An exposed tryptophan, with a phenylalanine close by, gives this target its most distinctive feature: a broad aromatic surface at one end of the site. Beside it runs an exposed strand edge, where a binder can continue the sheet by backbone pairing. Around these lie charged residues of both signs, so a side chain that suits one spot may be out of place a few residues away.

The target is an Imm50 family immunity protein from Streptomyces; immunity proteins protect bacteria from toxins. The binder is a small designed protein. All structures and rankings here are computed predictions of interface quality, and no experiment stands behind them.

Target sequence: MTTSSWRELLDDSGGIEKFYEFGPELSSCNLIYLHMDERGQSLTMSLEADEPFNLPRGGDFPEGCNIIAFHLSFFGIKDLEFNGWQSRPGKRVKIFKNHSDGSIYASITSCEEFVKFTADSVSVIYSQARRKAAE

Starting binder sequence: EKPKDNEIVKKTLDTKKRVIKVVLNGNMIFTRVRDLENGETFNEFIFFNDKNIDDLKELLRFWVEKIFEDDDDEEEEEKLIEFLKEFLEEYLQ

Co-folded model of the target and the binder:
Amino acid sequence: MTTSSWRELLDDSGGIEKFYEFGPELSSCNLIYLHMDERGQSLTMSLEADEPFNLPRGGDFPEGCNIIAFHLSFFGIKDLEFNGWQSRPGKRVKIFKNHSDGSIYASITSCEEFVKFTADSVSVIYSQARRKAAE
Amino acid sequence: EKPKDNEIVKKTLDTKKRVIKVVLNGNMIFTRVRDLENGETFNEFIFFNDKNIDDLKELLRFWVEKIFEDDDDEEEEEKLIEFLKEFLEEYLQ
Repeated sequence: MTTSSWRELLDDSGGIEKFYEFGPELSSCNLIYLHMDERGQSLTMSLEADEPFNLPRGGDFPEGCNIIAFHLSFFGIKDLEFNGWQSRPGKRVKIFKNHSDGSIYASITSCEEFVKFTADSVSVIYSQARRKAAE
Repeated sequence: EKPKDNEIVKKTLDTKKRVIKVVLNGNMIFTRVRDLENGETFNEFIFFNDKNIDDLKELLRFWVEKIFEDDDDEEEEEKLIEFLKEFLEEYLQ
């Protein structure tokens, strides 16, 4: 697996590269909430990456921080399928580019439940280092 | 005492510019906003995956900012934020 292939699909990286030269693995990020905005035909995933930071050489490490909170936003949503939602850890997020038309395919899966859709584009619209208590 | 997951909680926030109806249904918040100046309405959906109230409170500003789309009305934003904090505390406590 090449590191962070999902980042190659982004229209805007939202500054996540300041914390990770490689990664984080999207499927390992913790999903906090899913926001669906009817007006903009957009969908935003609020995610936290808790993989150790691997800052570029010479970069400043955010002292005291242990996670990166970021929002992954999809625009131009089509073919949305939504089948069940229970609040639980372990939901896995995946995205990839559809070769036939260049659209972005996205999924959130957990057990038998899923959210699946296609989008015209995807970006990170926010990223911030934070300190989160281990609980 | 906290409500069960299938309990429906509804509240309405009236402001000078907007009527905002908020419904909590299990792990979803549905928000319907009516703009009183132009009469338009829209819906917003939040599906929680983390029920830690402190984590959710940290994220409320992002949700509220999307509802107002950078409207400069700080009073209405703060009213909605406080309304949602009370709403979440009632549900999760």

The aromatic surface centers on the target's Trp85 and Phe82. The strand edge includes the target's Ile32, Leu34, Met36 and Glu38, which pair with the binder's fourth strand and the loop after it. The binder's second helix lies across the target's Tyr33, His35 and His71. Each mutant below is compared with the incumbent, the best-ranked design so far.

## F47Y and F48K

Both replacements fall at the end of the binder's fourth strand. Phe47 pairs through its backbone with the target's Leu34, and its ring rests against Leu34, Met36, Phe82 and Trp85. Phe48 contributes backbone hydrogen bonds to Trp85 and Ser87.

The double mutant ranks worse, and the incumbent stays. Tyr47 keeps the backbone pairing and still meets Met36, Phe82 and Trp85, but loses its packing against Leu34. Lys48 keeps only the backbone bond to Trp85. Farther off, the binder's Lys66 no longer packs against His35. One possible reason is that both changes add polarity beside a largely nonpolar surface, though the pair cannot show which matters more.

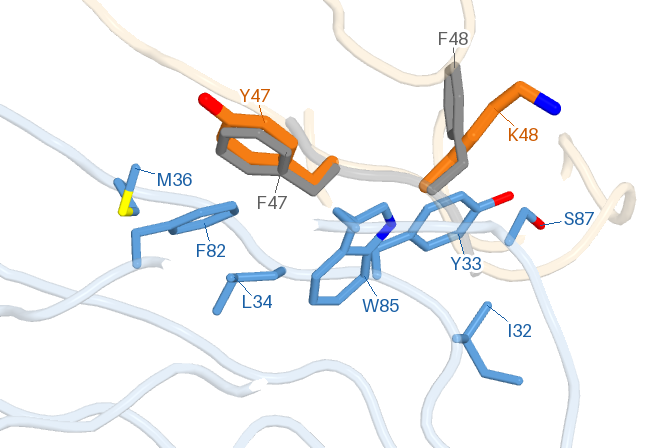
F47Y and F48K near the target's Leu34, Met36, Phe82 and Trp85, with old side chains gray, new ones orange and target residues blue. These views use one predicted model apiece and draw its polar contacts as dashes; the text follows the consensus of the predictions, so the two can differ.

## N27F and F45K

Asn27, in a binder loop, hydrogen-bonds to the target's Ser87. Phe45, in the fourth strand, pairs by backbone with Met36 and covers that residue with its ring. Here the loop gains an aromatic side chain and the strand a positive charge.

By the score, this mutant is level with the incumbent, which is kept. Phe27 gives up Ser87 and packs against Trp85 instead. Lys45 retains the backbone pairing but not the side-chain packing on Met36. The new aromatic contact may offset the one lost, but the two effects are not separated.

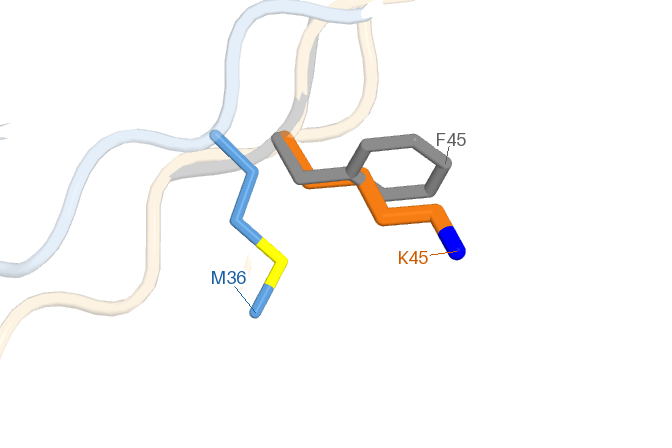
F45K beside the target's Met36.

## N27D, D50E and L59K

Asn27 again starts with its bond to Ser87. Asp50, in the loop after the fourth strand, pairs by backbone with Ile32, packs against it and forms a salt bridge with the target's Lys132. Leu59, on the second helix, packs against Ile32 and Tyr33.

The triple mutant ranks about equal to the incumbent and is not carried forward. Asp27 bonds to Ser87 through both its side chain and its backbone. Glu50 keeps its contacts with Ile32 but loses the salt bridge to Lys132, despite having the same charge as aspartate. Lys59 still packs against Ile32 and Tyr33, and adds a salt bridge with Glu48 while sitting near the like-charged Arg130. That mixture of attraction and repulsion may be part of why the ranking hardly moves.

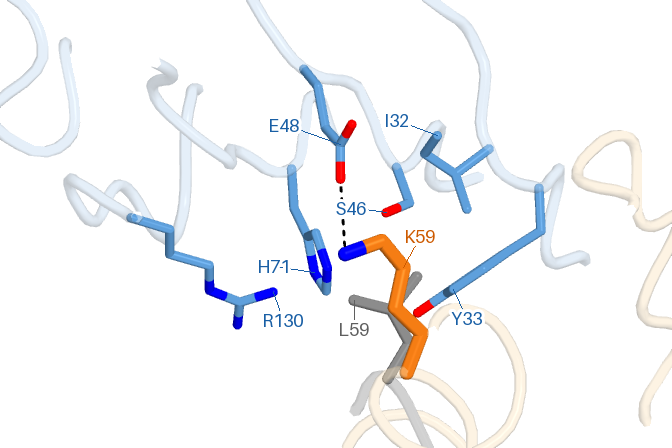
L59K near the target's Ile32, Tyr33, Glu48 and Arg130.

## N43Y, E44V and F48V

All three positions lie in the fourth strand. Asn43 pairs with the target's Glu38 by backbone and also bonds to it through its side chain. Glu44 hydrogen-bonds to His35 and forms a salt bridge with Arg39, but lies close to the like-charged Asp37. Phe48 offers backbone bonds to Trp85 and Ser87.

No real change in rank follows, and the incumbent remains. Tyr43 keeps the backbone bonds and packing at Glu38 without the side-chain bond. Val44 packs against His35 alone. Val48 preserves both backbone bonds. Elsewhere, Asp50 loses its salt bridge with Lys132. At position 44, removing the charge gives up the attraction to Arg39 but also the repulsion from Asp37, which may balance out.

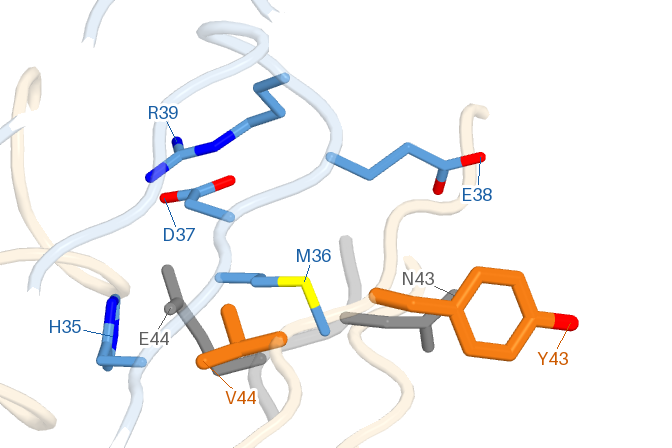
N43Y and E44V near the target's His35, Asp37, Glu38 and Arg39.

## F42D

Phe42 sits early in the fourth strand, its ring packed against the target's Arg39. The single replacement puts a small, negatively charged side chain there.

This mutant ranks far worse, so the incumbent is retained. The prediction does not settle on a reliable arrangement, and the new contacts cannot be read. An opposite charge near Arg39 might look attractive, yet it does not rescue the design. The likely cost is the loss of a large nonpolar side chain that covers Arg39.

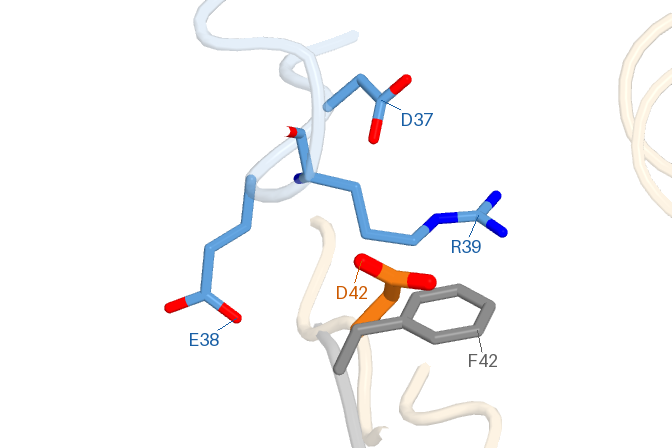
F42D, laid onto the earlier design's pose, near the target's Asp37, Glu38 and Arg39.

## D50S

Asp50 returns, this time alone. In the incumbent it pairs with and packs against Ile32, and its charge meets Lys132. Serine is smaller and uncharged.

The mutant ranks better and becomes the incumbent. Ser50 now makes a backbone hydrogen bond to Ser87, and the listed contacts with Ile32 and Lys132 are gone. Around it, the binder's Glu44 packs against His35 and Asp55 against Ile32, while Asn27 and Phe48 lose their bonds to Ser87. The contacts do not clearly explain the gain, since several are lost as others form.

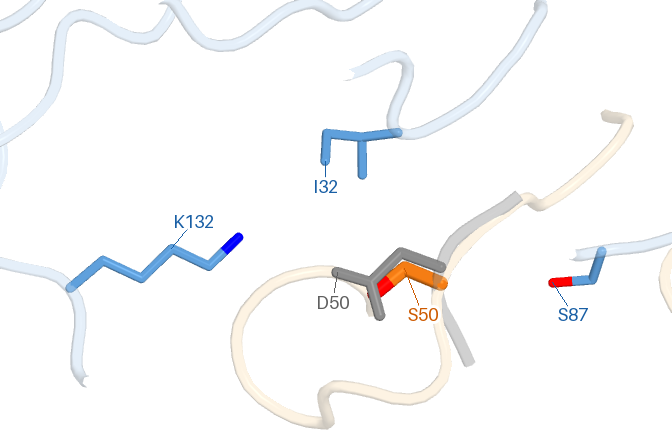
D50S near the target's Ile32, Ser87 and Lys132.

## F47E and F62I

Phe47 still lies against Leu34, Met36, Phe82 and Trp85. Phe62, on the second helix, packs against the target's His71 and Tyr126. The first replacement introduces a negative charge; the second swaps an aromatic ring for a branched aliphatic chain.

Together they are predicted to weaken binding greatly, and the incumbent holds. No dependable arrangement emerges, so neither new side chain can be assigned contacts. A charge placed against the nonpolar surface at position 47 is a plausible cause, but the share due to F62I is unknown.

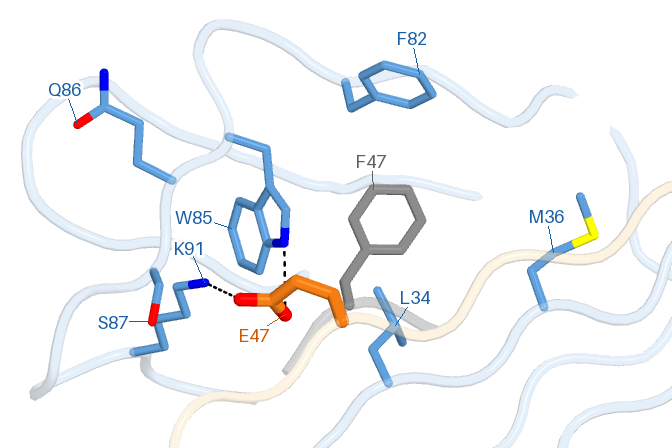
F47E near the target's Leu34, Met36, Phe82 and Trp85.

## F45Y

Phe45 pairs by backbone with Met36. Tyrosine keeps the aromatic ring and adds a hydroxyl group.

The score barely separates this mutant from the incumbent, which is kept. Tyr45 maintains the pairing and packs against Met36. Elsewhere the binder's Glu69 gains a salt bridge with Arg39, while Glu44 no longer packs against Asp37. The retained ring probably lets tyrosine stand in for phenylalanine here.

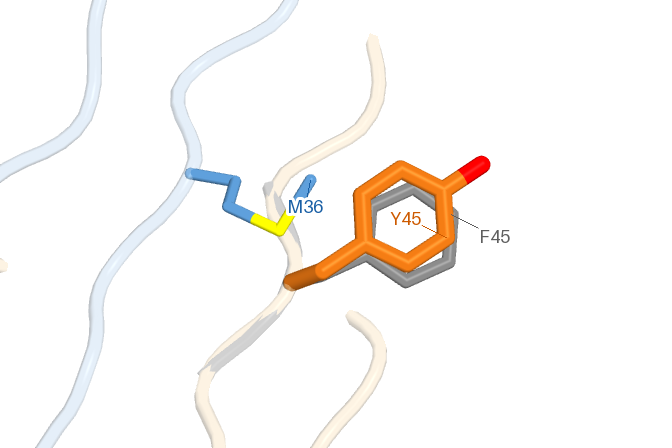
F45Y beside the target's Met36.

## F47P

Phe47 is replaced alone this time, with proline, a smaller nonpolar residue that has no aromatic ring. The old ring covers Leu34, Met36, Phe82 and Trp85, and the backbone pairs with Leu34.

The mutant ranks about the same, and the incumbent stays in place. Pro47 is still modelled as pairing with Leu34 and packing against Leu34, Phe82 and Trp85; only Met36 drops out. The binder's Met28 now also packs against Phe82 and Trp85, while Lys66 loses a salt bridge with Asp37. Proline's nonpolar character, helped by Met28, may be enough to keep this surface covered.

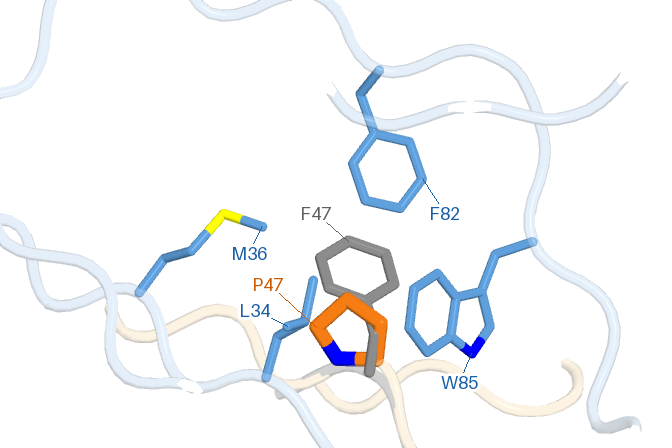
F47P near the target's Leu34, Met36, Phe82 and Trp85.

## E44V, L56I and D70Y

Glu44 hydrogen-bonds to His35 and packs against His35 and Asp37, with its charge close to that of Asp37. Leu56, on the second helix, and Asp70, in a loop beyond it, have no steady contact with the target.

This triple mutant is superior by the score and becomes the incumbent. Val44 keeps the packing on His35 and Asp37 without the like charge. Ile56 remains out of contact, and Tyr70 packs against Arg39. The binder's Phe62 shifts as well, gaining Tyr33 and His35 and losing Tyr126. Relief of the repulsion at Asp37 may contribute, but the gain belongs to the set, not to any one replacement.

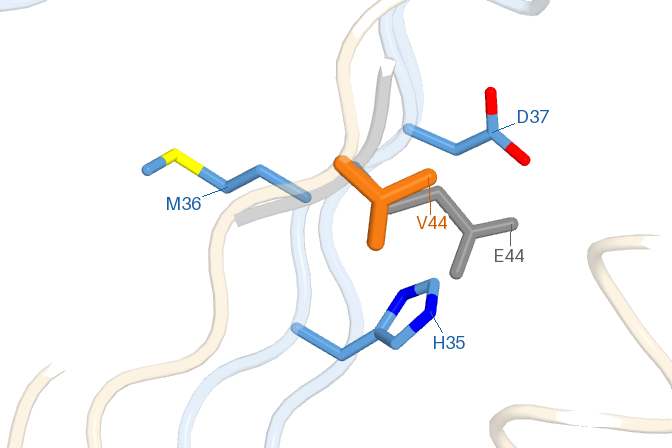
E44V near the target's His35, Met36 and Asp37.

## F62M and K66T

Both residues are on the second helix. Phe62 now packs against the target's Tyr33, His35, Thr44 and His71. Lys66 packs against His35 and makes a backbone hydrogen bond to Arg39.

The pair ranks lower than the incumbent, which is unchanged. Met62 reaches Tyr33 and His35 but not Thr44 or His71. Thr66 hydrogen-bonds to His35 and keeps the backbone bond to Arg39. Methionine lacks the aromatic ring that phenylalanine sets among these residues, a likely but unisolated part of the loss.

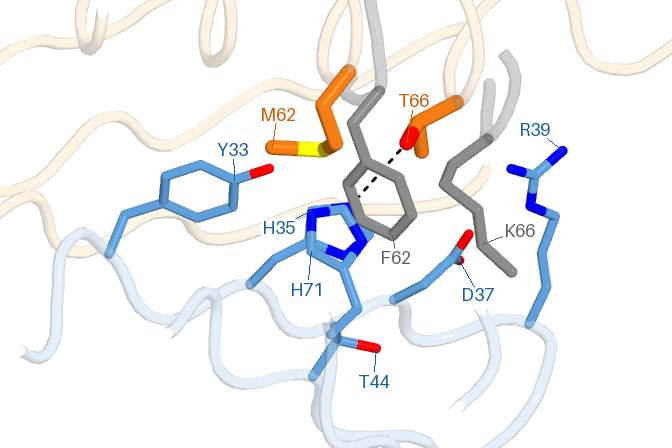
F62M and K66T near the target's Tyr33, His35, Arg39 and His71.

## N52D and F62M

The same methionine appears with a different partner. Asn52, in a binder loop, hydrogen-bonds to the target's Glu135, and Phe62 has the contacts just described.

Again the mutant is inferior by the score, and the incumbent carries on. Asp52 has no steady contact, and Met62 makes only slight contact with Tyr33 and His71. The binder's Val44 also loses its packing on His35. Aspartate would bring a negative charge toward Glu135, which may explain the lost bond, but the two replacements cannot be weighed separately.

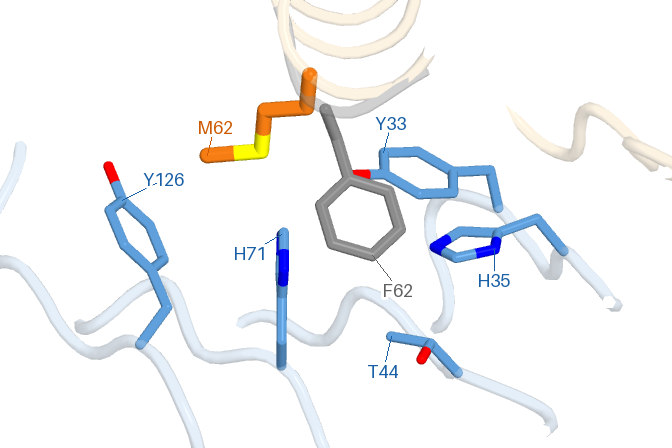
F62M near the target's Tyr33, His35, Thr44 and His71.

## S50P

Ser50 touches the target only lightly, at Ile32 and Ser87. Proline restricts the backbone more than serine does.

The mutant ranks far worse and is dropped. Pro50 retains a slight contact with Ser87, but the larger change is next door: Asn49 loses its side-chain bonds to the backbones of Leu31 and Arg88, along with its packing on Ile32. Proline's rigidity probably disturbs the loop that positions Asn49.

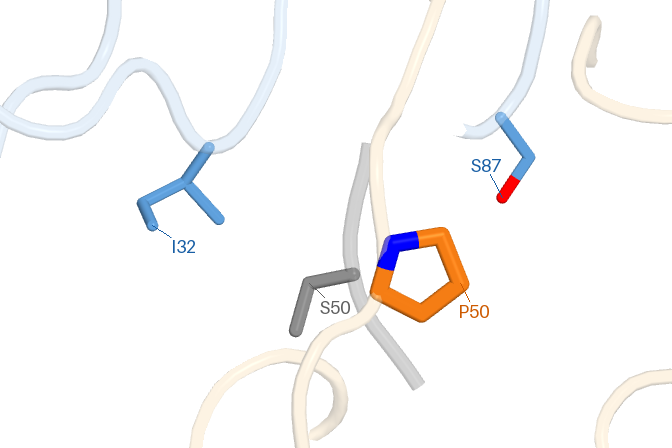
S50P near the target's Ile32 and Ser87.

## I46L and L59A

Ile46, in the fourth strand, packs against His35, and Leu59, on the second helix, packs against Tyr33. One replacement reshapes a nonpolar side chain; the other shortens one.

The double mutant is predicted to strengthen binding and becomes the incumbent. Leu46 packs against both Tyr33 and His35, and Ala59 still meets Tyr33. Asn27 gains a bond to the backbone of Ser87, and Asn49 one to Lys91. The added reach of Leu46 to Tyr33 may help, though the contributions of the two replacements remain joined.

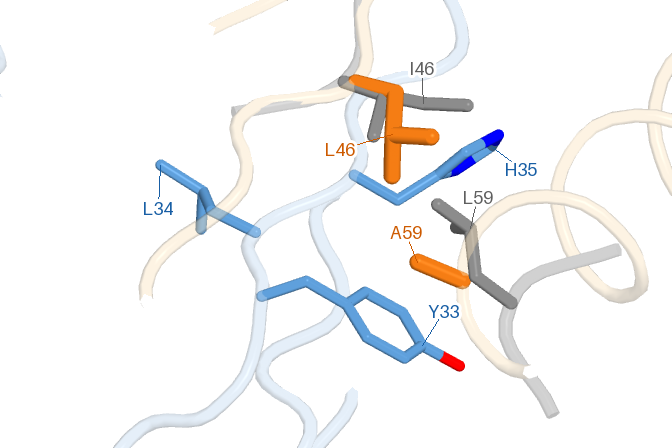
I46L and L59A near the target's Tyr33, Leu34 and His35.

## R61A

Arg61, on the second helix, has no steady contact with the target. Alanine removes its length and its charge.

The ranking stays about the same, as does the incumbent. Ala61 has no steady contact either, which fits the small effect.

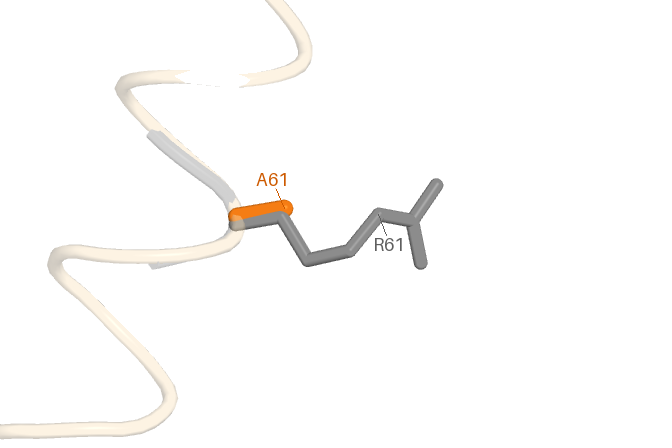
R61A on the binder's second helix, with no target residue close enough to be drawn.

## T41R, F62L and Y70D

Thr41, in the fourth strand, lightly touches the target's Glu38. Phe62 packs against Tyr33, His35, Thr44 and His71, and Tyr70 against Arg39.

This mutant ranks far below the incumbent, which is kept. Arg41 makes no more than slight contact with Glu38, Leu62 retains only Tyr33, and Asp70 has no steady contact. The loss of the ring at position 62 is a likely contributor, but the other two replacements may share in the result.

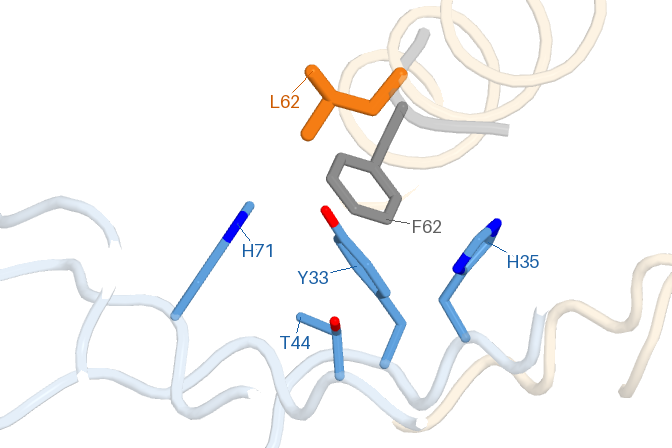
F62L near the target's Tyr33, His35, Thr44 and His71.

## The final design

The best design overall is the one that gained I46L and L59A, building on D50S and then E44V, L56I and D70Y. It ranks far better than the starting binder.

Final binder sequence: EKPKDNEIVKKTLDTKKRVIKVVLNGNMIFTRVRDLENGETFNVFLFFNSKNIDDIKEALRFWVEKIFEYDDDEEEEEKLIEFLKEFLEEYLQ

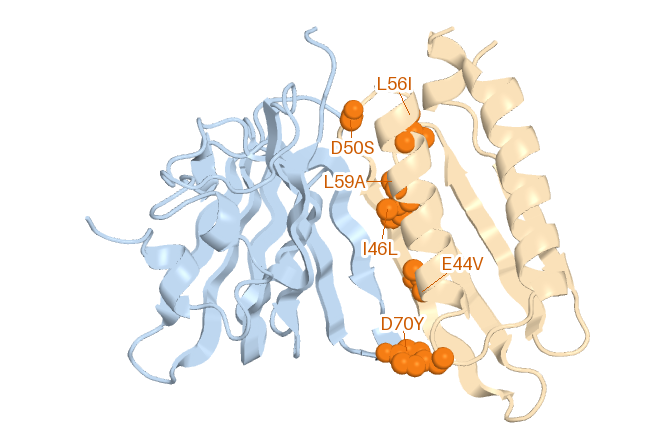
The whole final complex, with the target pale blue, the binder pale orange and the side chains that differ from the start shown as orange spheres.

## What this target wants from a binder

The predictions favor a binder strand that pairs along the target's Leu34, Met36 and Glu38, carrying nonpolar side chains where it faces the surface. Position 42 favors a large nonpolar residue over Arg39; aspartate alone is very costly there. Position 47 should stay nonpolar against Phe82 and Trp85: phenylalanine and proline rank alike, while tyrosine and glutamate appear only in poorer combinations. Position 45 is more forgiving, accepting tyrosine alone and lysine in a neutral pair. Leucine at 46 and valine at 44 suit the area around His35, but their gains came in company, and valine also appeared in a neutral set.

On the helix, phenylalanine at 62 is the choice to keep among Tyr33, His35, Thr44 and His71. Isoleucine, methionine and leucine all appear in lower-ranked mutants, though never alone. Position 59 tolerates change, with alanine part of an improved pair and lysine part of a neutral set. Position 61 has little influence when changed to alanine.

In the loops, serine suits position 50, while proline there is strongly disfavored, probably because Asn49 depends on the loop's shape. Asn49 itself, bonded to Leu31, Arg88 and Lys91, looks worth preserving, although it was never replaced. Tyrosine at 70 offers a contact with Arg39, but its own value is not isolated. Above all, the predictions advise against putting charge on the nonpolar surface, shrinking the helix's central ring, or stiffening the loop beside Asn49.